# Shaping a minibinder against a PRC-barrel domain

The surface covered by the binder lay in the C-terminal half of the target, a PRC-barrel domain-containing protein from Streptomyces. Short strands and their neighboring loops formed most of it, presenting a mixture of nonpolar, polar and acidic side chains.

Target sequence: MLFSEARGRPVIDLATAEAVGTISTCTLAGSPARITGLRLKAKGRARPEVDWDRIHAFGSDAVTVDAGDRIRDERDIEPSDPAHSRHDPLDKPVLAETGAGGGTLMDIDFDEATGEVRHLITTDGRITGDHLLEVGSYATIVTD

Starting sequence of the 71-residue minibinder: RRSRLLSSMPLEKGNKYYEFYLFQRSNGELTILYIVNEDDEFTYGAVSGSDDLPEDIKDIIEEILDKLENQ

Here is the predicted structure of the unmutated complex.
């Protein structure tokens, strides 16, 4: 499914039966190419982040999570936490490891059951997910 | 043939923010991709794909390569 189709879906915590927020963006990793987490829009100043492994079901009307008190605010993630190196790749450049430009990342085609990234959707075309090398602060890096 | 990421390094010097990515190509050769943010102006390049490297990039790359050779 396309990530743009998932944006705005409510995220409901099964532990509380309450909405945590709505899907705003995601984080990615390479090797293997996968969604590692969801970043949510919530009321007030909260910026909740839910790890992919806490997703119970990725439904068409709502995403359910088993997170309880494990939902973190992305502003509070410590530099020593593995999640600190995670970056939002959307609307950022795509670069090859050679320095060649690959357009702007517009969307992600992923498997809603596993989080596997099938394709990166760029302004220059589609890139198969297994070409994803790294997601940096400023760009998504792919192999040719 | 597929490159593999060996290391990445964020670096701040003055008003410049760098990210360096060290890749190993399938033939064992090393390549370095760099991205520089200076006052929201971004530049990028690669050692194997660029002959005219800025002096600060050359110095940082030489330091990285020296560390790898001494491991």
């Amino acid at each position: 499914m396309l990530f743009s189709e998932a944006r705005g879906r409510p995220v409901i915590d099964l532990a509380t039966a309450e909405a945590v927020g709505t899907i705003s963006t995601c984080t990615l990793a390479g090797s293997p190419a996968r969604i590692t987490g969801l970043r949510l829009k919530a009321k007030g100043r909260a910026r909740p982040e839910v790890d992919w492994d806490r997703i119970h079901a990725f439904g068409s009307d709502a995403v359910t999570v088993d997170a309880g008190d494990r939902i973190r605010d992305e502003r509070d993630i410590e530099p020593s936490d593995p999640a600190h190196s995670r970056h939002d790749p959307l609307d950022k450049p795509v670069l090859a490891e050679t320095g060649a430009g690959g357009g702007t990342l517009m969307d992600i085609d992923f498997d809603e059951a596993t989080g596997e990234v099938r394709h990166l959707i760029t302004t220059d075309g589609r890139i198969t997910g297994d070409h994803l090398l790294e997601v940096g602060s400023y760009a998504t890096i792919v192999t040719d | 043939r597929r490159s593999r990421l060996l290391s990445s390094m964020p670096l701040e010097k003055g008003n410049k923010y760098y990210e360096f990515y060290l890749f190993q190509r399938s033939n064992g050769e090393l390549t370095i991709l760099y991205i520089v943010n200076e006052d929201d102006e971004f530049t990028y390049g690669a050692v194997s794909g660029s002959d005219d490297l800025p002096e600060d990039i050359k110095d940082i790359i030489e330091e990285i390569l020296d560390k790898l050779e001494n491991q």

All structures and effects described here came from computation, not from experiment. Each variant was made from the template, meaning the best design up to that point, and was compared with it. The changes were always in the binder. The first template was the starting design, which had no reliably modelled position on the target.

## The binder's central strands

The first variant combined F23Y, L33F, I35Q and F42L, and was predicted to bind worse. These changes reshaped nonpolar positions on the binder's second, third and fourth strands, adding polar groups at 23 and 35. Neither design had a dependable pose, so contacts could not explain the difference.

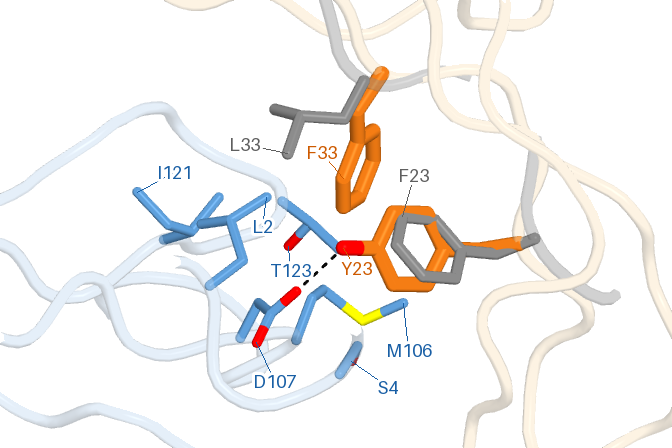
F23Y and L33F in superimposed models near target Leu2, Met106 and Ile121, with old side chains gray, new ones orange and target residues blue. Dashes in these pictures mark polar contacts in a single prediction; only those that persist from model to model count as bonds in the text.

With R2K, Y21R, F42L and A46E, the modelled interaction got weaker. The binder traded two aromatic rings for an arginine and a leucine, and gained an acid on its fourth strand. Its placement remained uncertain, and the template stayed.

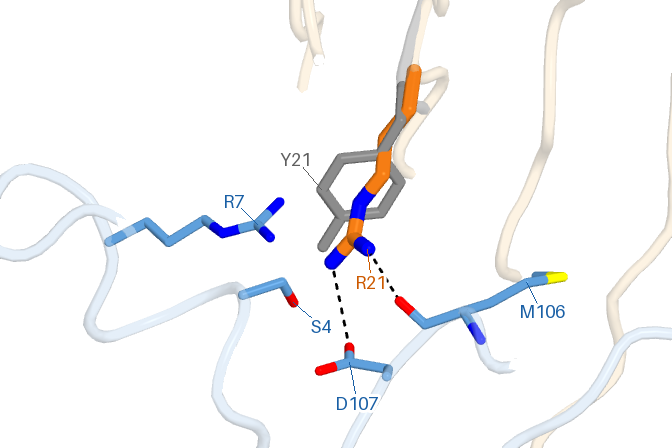
Y21R in superimposed models, with target Ser4, Arg7, Met106 and Asp107.

R2N, S3T, F23N and I35E together were predicted to diminish binding. Two hydrophobic strand residues became polar or charged, which generally leaves less surface suited to burial, but there was no trustworthy complex in which to check that idea.

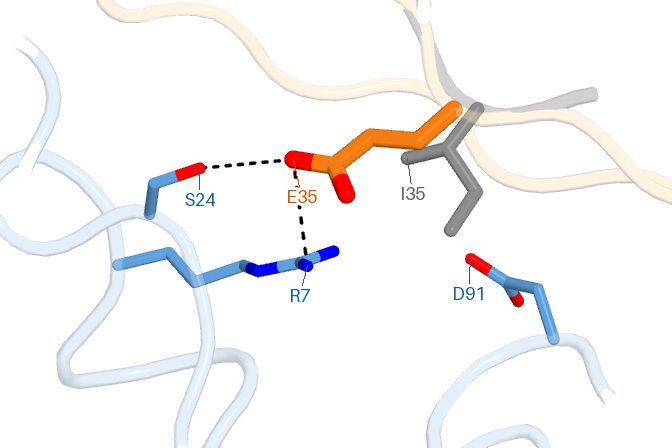
I35E in superimposed models, with target Arg7, Ser24 and Asp91.

Next came E19N, F23E, Y44W and A46N, a variant predicted to bind worse. It moved an acid along the binder's second strand and enlarged two side chains on the fourth. Again no clear pose emerged to account for the result.

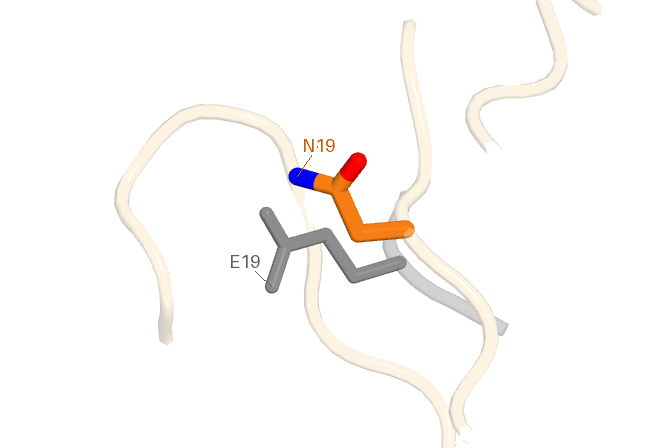
E19N in superimposed models, with no target residue near enough to be drawn.

The combination of E19D, F23A, R25E and I35M weakened the modelled interaction. The binder's second strand lost a ring and had a positive charge reversed, while its position on the target stayed unresolved. The starting design remained the template.

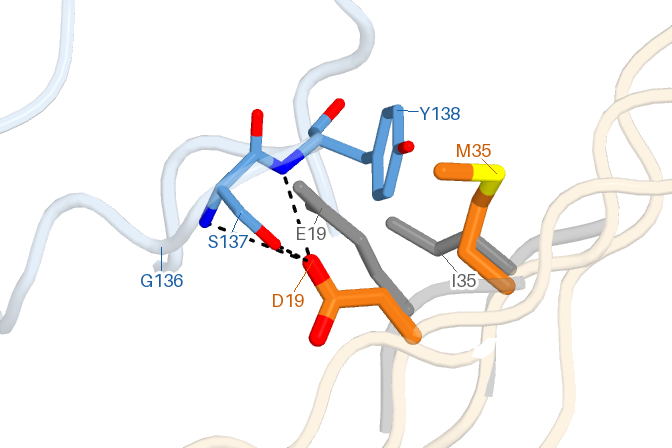
E19D and I35M in superimposed models, with target Gly136, Ser137 and Tyr138.

## The N-terminal loop and the face of the sheet

S3T and A46V together were predicted to boost binding, and this variant became the template. The binder now took up a defined position. Thr3, in its N-terminal loop, hydrogen-bonded to target Glu97 and Thr143 and lay against Glu97, while Val46, on its fourth strand, rested on target Thr98. Threonine keeps serine's hydroxyl and adds a methyl group, and valine offers more nonpolar surface than alanine. A snugger fit was a plausible explanation, although neither change could be credited separately.

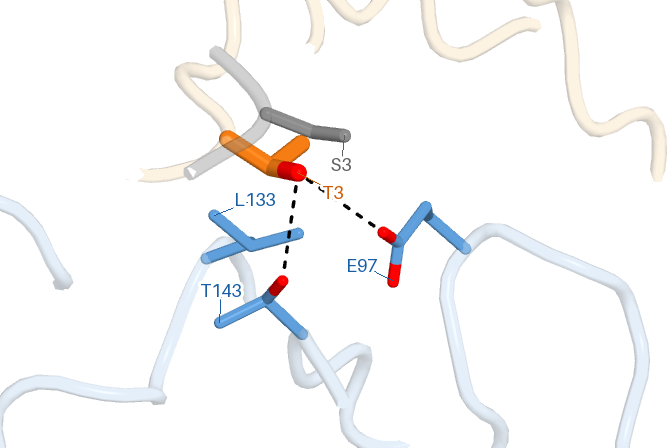
S3T, with target Glu97, Leu133 and Thr143.

After T31S and Y44H, predicted binding was about the same. Binder Thr31, on the third strand, had only grazed target Glu97, and serine made no lasting contact. His44, on the fourth strand, covered target Leu95 and Gly99 as tyrosine had, and added a hydrogen bond to the Gly99 backbone. Elsewhere, binder Ser8 hydrogen-bonded to target Glu134 and binder Tyr21 reached target Ile141. These extra contacts brought no clear advantage, and the template was kept.

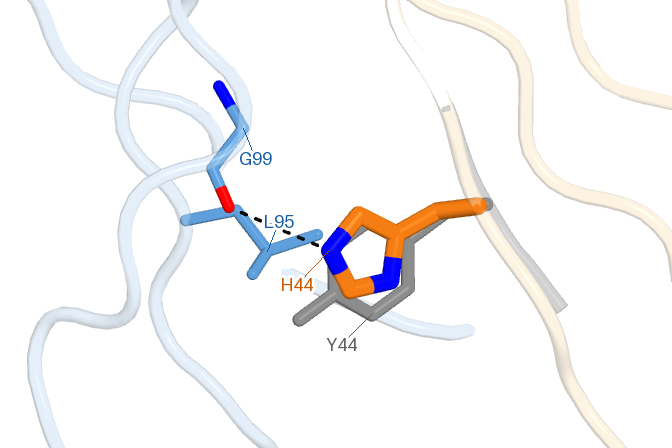
Y44H, with target Leu95 and Gly99.

The variant carrying R2H and L33Q was predicted to bind far worse. In the template, binder Arg2 formed a salt bridge with target Asp130 and both hydrogen-bonded to and leaned on His131, while binder Leu33, on the third strand, touched target Ile141. The variant no longer docked reliably. Histidine is shorter than arginine and mostly uncharged, and glutamine brings a polar amide toward a hydrocarbon side chain, so either change could have been responsible.

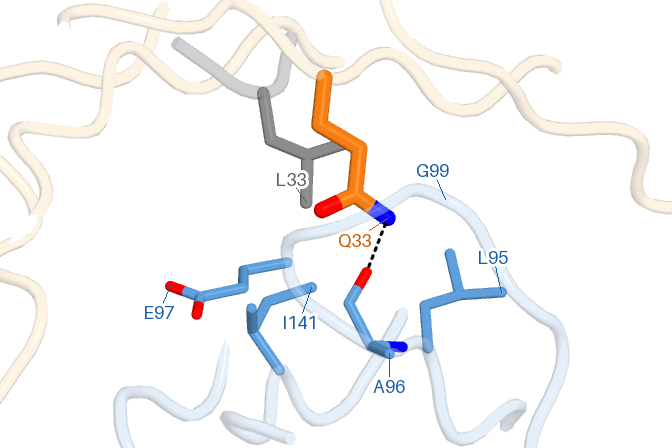
L33Q, with target Leu95, Glu97 and Ile141.

With S8Y, L33Y, Y44L and V46Q, the modelled interaction became much weaker. Binder Ser8 had scarcely reached target Glu134, but the other three residues had been seated on the target: Leu33 on Ile141, Tyr44 on Leu95 and Gly99, and Val46 on Thr98. Altering their shape or polarity all at once may have spoiled the fit of the sheet. No dependable pose survived to show which change mattered.

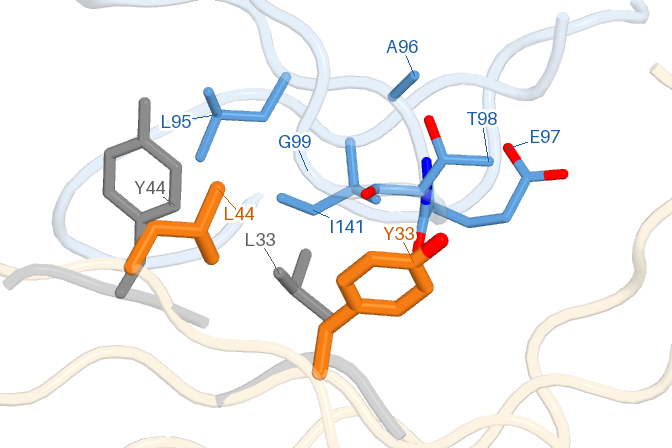
L33Y and Y44L in superimposed models, with target Leu95, Thr98, Gly99 and Ile141.

R2H, E19W, F23W and L33I were predicted to diminish binding sharply. Binder Glu19, on the second strand, had lain along target Gly136 and Ser137, hydrogen-bonding to both the side chain and backbone of the serine. Binder Phe23 had covered target Glu97, Leu133 and Ile141. Tryptophan cannot accept hydrogen bonds as a carboxylate does, and it may have been too bulky at 23. The contacts of binder Arg2 and Leu33 were disturbed too, and the resulting placement was too uncertain to separate these causes.

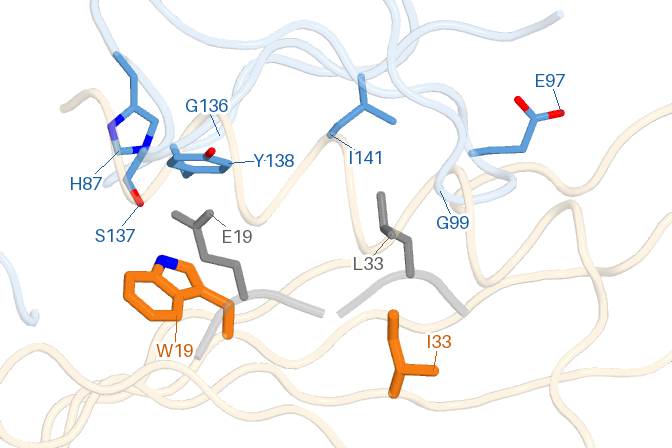
E19W and L33I in superimposed models, with target Gly136, Ser137, Tyr138 and Ile141.

## Around the target's Gly136–Ala139 loop

The pair I35F and F42W made the modelled interaction much stronger and was carried forward in a new template. On the binder's third strand, Ile35 had touched only target Tyr138, whereas Phe35 spread across Leu95, Tyr138, Ala139 and Ile141. On the fourth strand, Trp42 kept the contact that phenylalanine had made with target Tyr138 and extended to Ser137. Binder Tyr21 also settled against target Ile141. The larger side chains probably covered this mostly nonpolar patch more completely, shielding it from water, though the gain belonged to the pair.

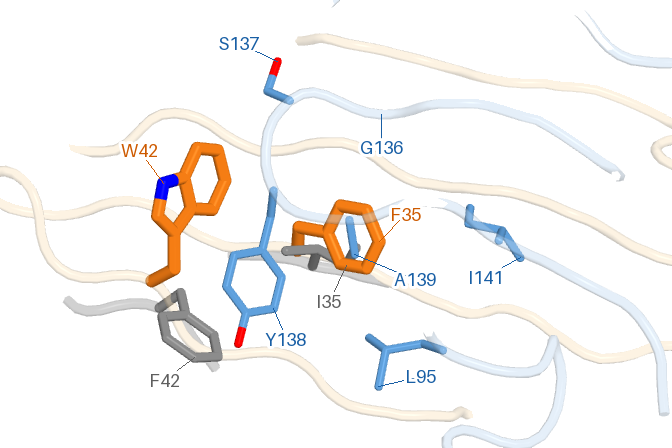
I35F and F42W, with target Leu95, Ser137, Tyr138, Ala139 and Ile141.

A variant with R2N, T3H, E19H and R25I was predicted to bind much worse. Binder Arg2 now only brushed target Asp130 and His131 in the template, but the other positions held polar contacts. Thr3 hydrogen-bonded to target Glu97 and Thr143, Glu19 did so to target Ser137, and Arg25, on the second strand, formed a salt bridge with target Glu97. Isoleucine cannot pair with an acid, and histidine has a different geometry from threonine or glutamate. Together these losses may explain why the pose became unreliable.

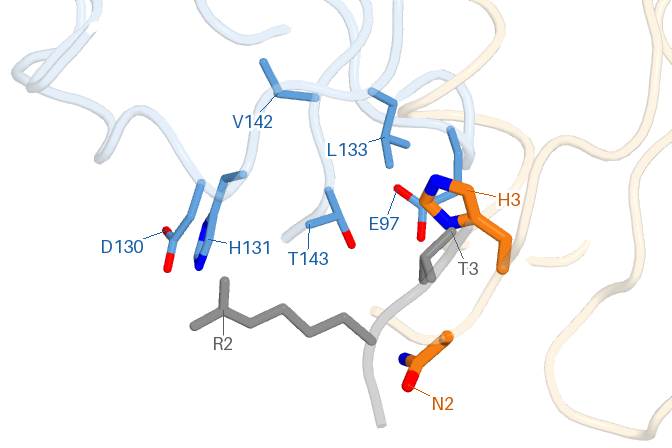
T3H and R2N in superimposed models, with target Glu97, Asp130, His131 and Thr143.

For T3S, E19R, W42D and V46A, the modelled interaction was far weaker. Binder Ser3 kept the hydrogen bonds to target Glu97 and Thr143 and still touched Leu133, but stopped packing against Glu97. Binder Ala46 still met target Thr98. More changed beside the target's loop, where binder Arg19 lost the hold that glutamate had on Ser137, and binder Asp42 touched Tyr138 without reaching Ser137. That pointed tentatively to positions 19 and 42. A new salt bridge from binder Arg25 to target Asp144 did not compensate.

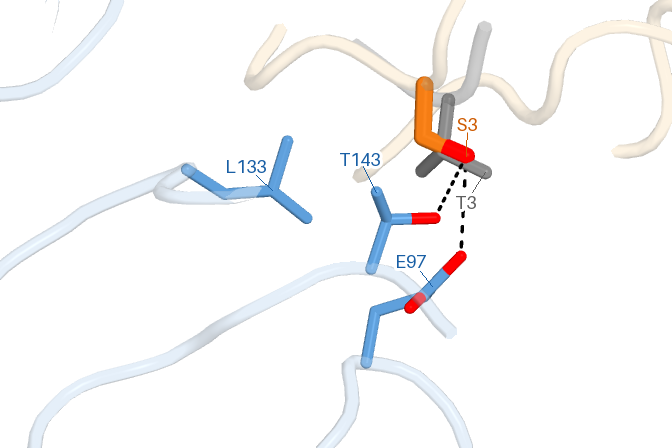
T3S, with target Glu97, Leu133 and Thr143.

E19D with F35V was predicted to diminish binding greatly. Binder Asp19, one methylene shorter than glutamate, still hydrogen-bonded to the side chain of target Ser137 but lost the backbone bond and the packing. Binder Val35 touched only target Tyr138, giving up Leu95, Ala139 and Ile141. The salt bridge between binder Arg25 and target Glu97 also disappeared. Both changes preserved the broad chemistry while shortening the side chain, which suggested that reach mattered at one or both positions.

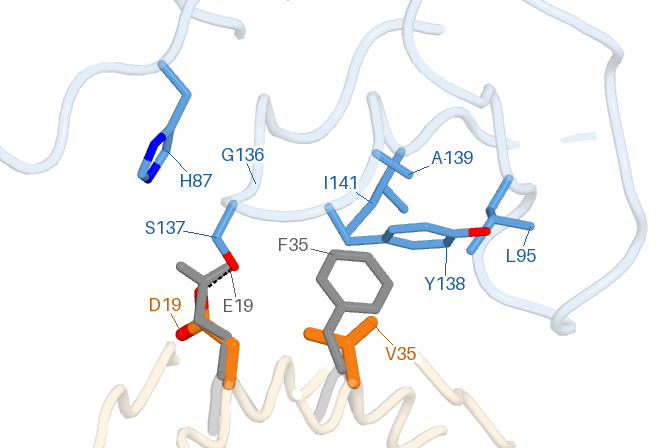
F35V and E19D, with target Leu95, Ser137, Tyr138, Ala139 and Ile141.

## The sheet and its surrounding loops

D40G and Y44H left predicted binding essentially unchanged, so the template stayed. Binder position 40, in a loop, had no steady contact with the target as either aspartate or glycine. His44 kept tyrosine's packing on target Leu95 and Tyr138 but lost that on Gly99. A smaller ring apparently served about as well.

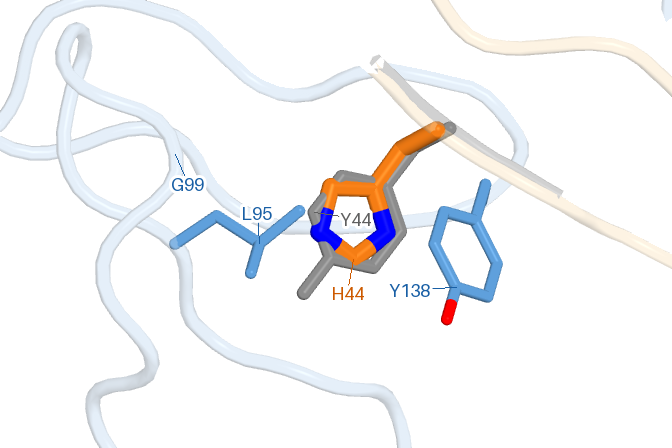
Y44H alongside target Leu95, Gly99 and Tyr138.

When S8V accompanied Y44H, the modelled interaction again held level, and neither change was kept. On the binder's first strand, Ser8 had made no persistent contact, and valine merely skimmed target Glu134. Binder His44 once more rested on target Leu95 and Tyr138. Its similar showing beside different partner changes suggested that this position tolerated either ring.

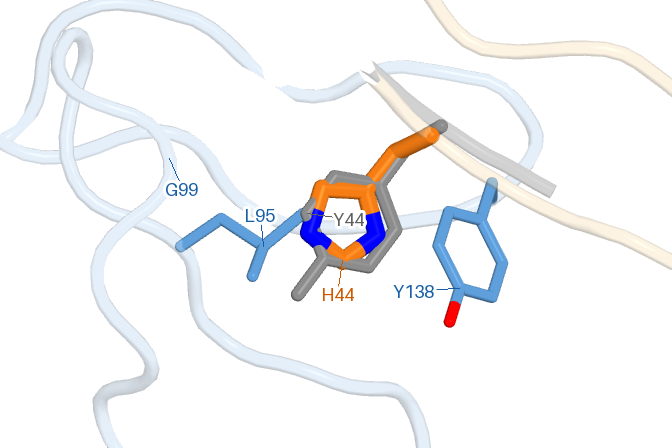
Y44H, with target Leu95, Gly99 and Tyr138 around it.

The set R2G, F23Q, L33A and V46I was predicted to bind far worse. Binder Phe23 and Leu33 had both pressed on target Ile141, with Phe23 also covering Glu97 and Leu133. Glutamine and alanine removed much of that hydrophobic surface, a likely reason why the variant lacked a convincing pose. Losing the glancing contacts of binder Arg2, or enlarging binder Val46 against target Thr98, could also have contributed.

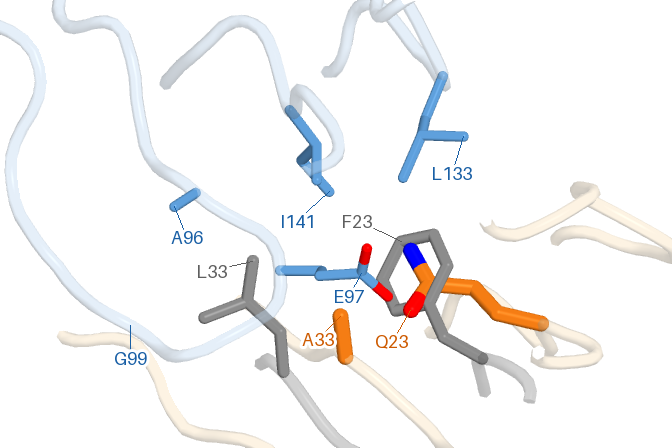
F23Q and L33A, with target Glu97, Leu133 and Ile141.

Y21F, S26K, S48T and S50K together were predicted to boost binding, and the variant became the template. Binder Phe21, on the second strand, lay on target Glu134 and Ile141 just as tyrosine had, but without a hydroxyl to accommodate. Among the binder's loop residues, Lys26 came lightly against target Thr143 and Asp144, where its positive charge may have helped, while Thr48 and Lys50 made no steady contact. Binder Phe35 gained packing on target Gly136, and binder Tyr44 gained a hydrogen bond to the target's Gly99 backbone. These small shifts did not reveal which change was responsible.

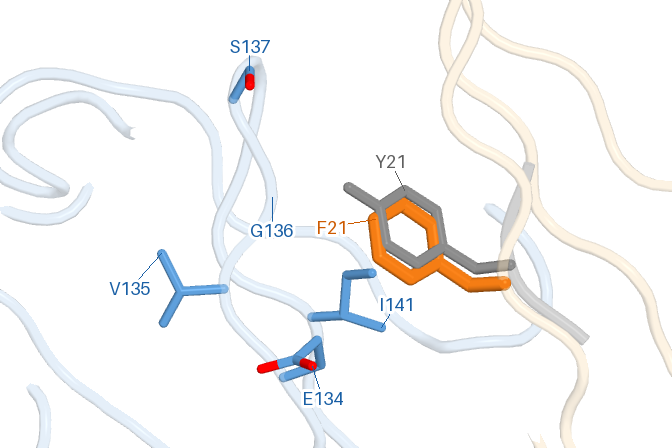
Y21F, with target Glu134, Gly136 and Ile141.

## What the target wants from a binder

That last template was the best design overall, carrying S3T, Y21F, S26K, I35F, F42W, A46V, S48T and S50K. It had a confidently modelled interface and was predicted to bind far better than the start.

Final sequence: RRTRLLSSMPLEKGNKYYEFFLFQRKNGELTILYFVNEDDEWTYGVVTGKDDLPEDIKDIIEEILDKLENQ

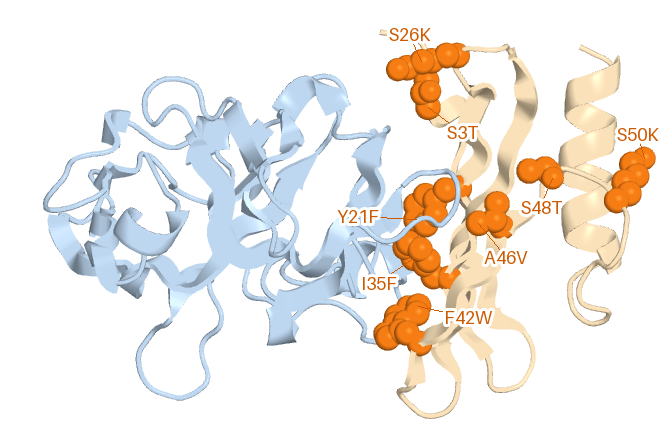
The whole final complex, with the target pale blue, the binder pale orange and side chains that differ from the start as orange spheres.

The predictions favored a broad hydrophobic face over target Leu95, Leu133, Tyr138, Ala139 and Ile141. Binder Phe21, Phe23, Leu33 and Phe35 converged on Ile141, while Trp42 covered target Ser137 and Tyr138. Position 44 took tyrosine or histidine against target Leu95, and the compact Val46 sat on target Thr98. At the margin, binder Leu5 met target Glu134 and binder Pro10 met target Pro82.

Around that face, the predictions favored well-placed polar groups: threonine at binder position 3 for target Thr143, glutamate at 19 for the side chain and backbone of target Ser137, and arginine at 25 for target Glu97. Binder positions 8, 31 and 40 appeared tolerant of the substitutions tried.

Because changes always came in groups, the warnings applied to combinations more firmly than to single residues. The models argued against making the hydrophobic positions small or polar, crowding positions 23 and 33 with bigger rings, shortening or replacing Glu19, and removing the positive charge that faced target Glu97.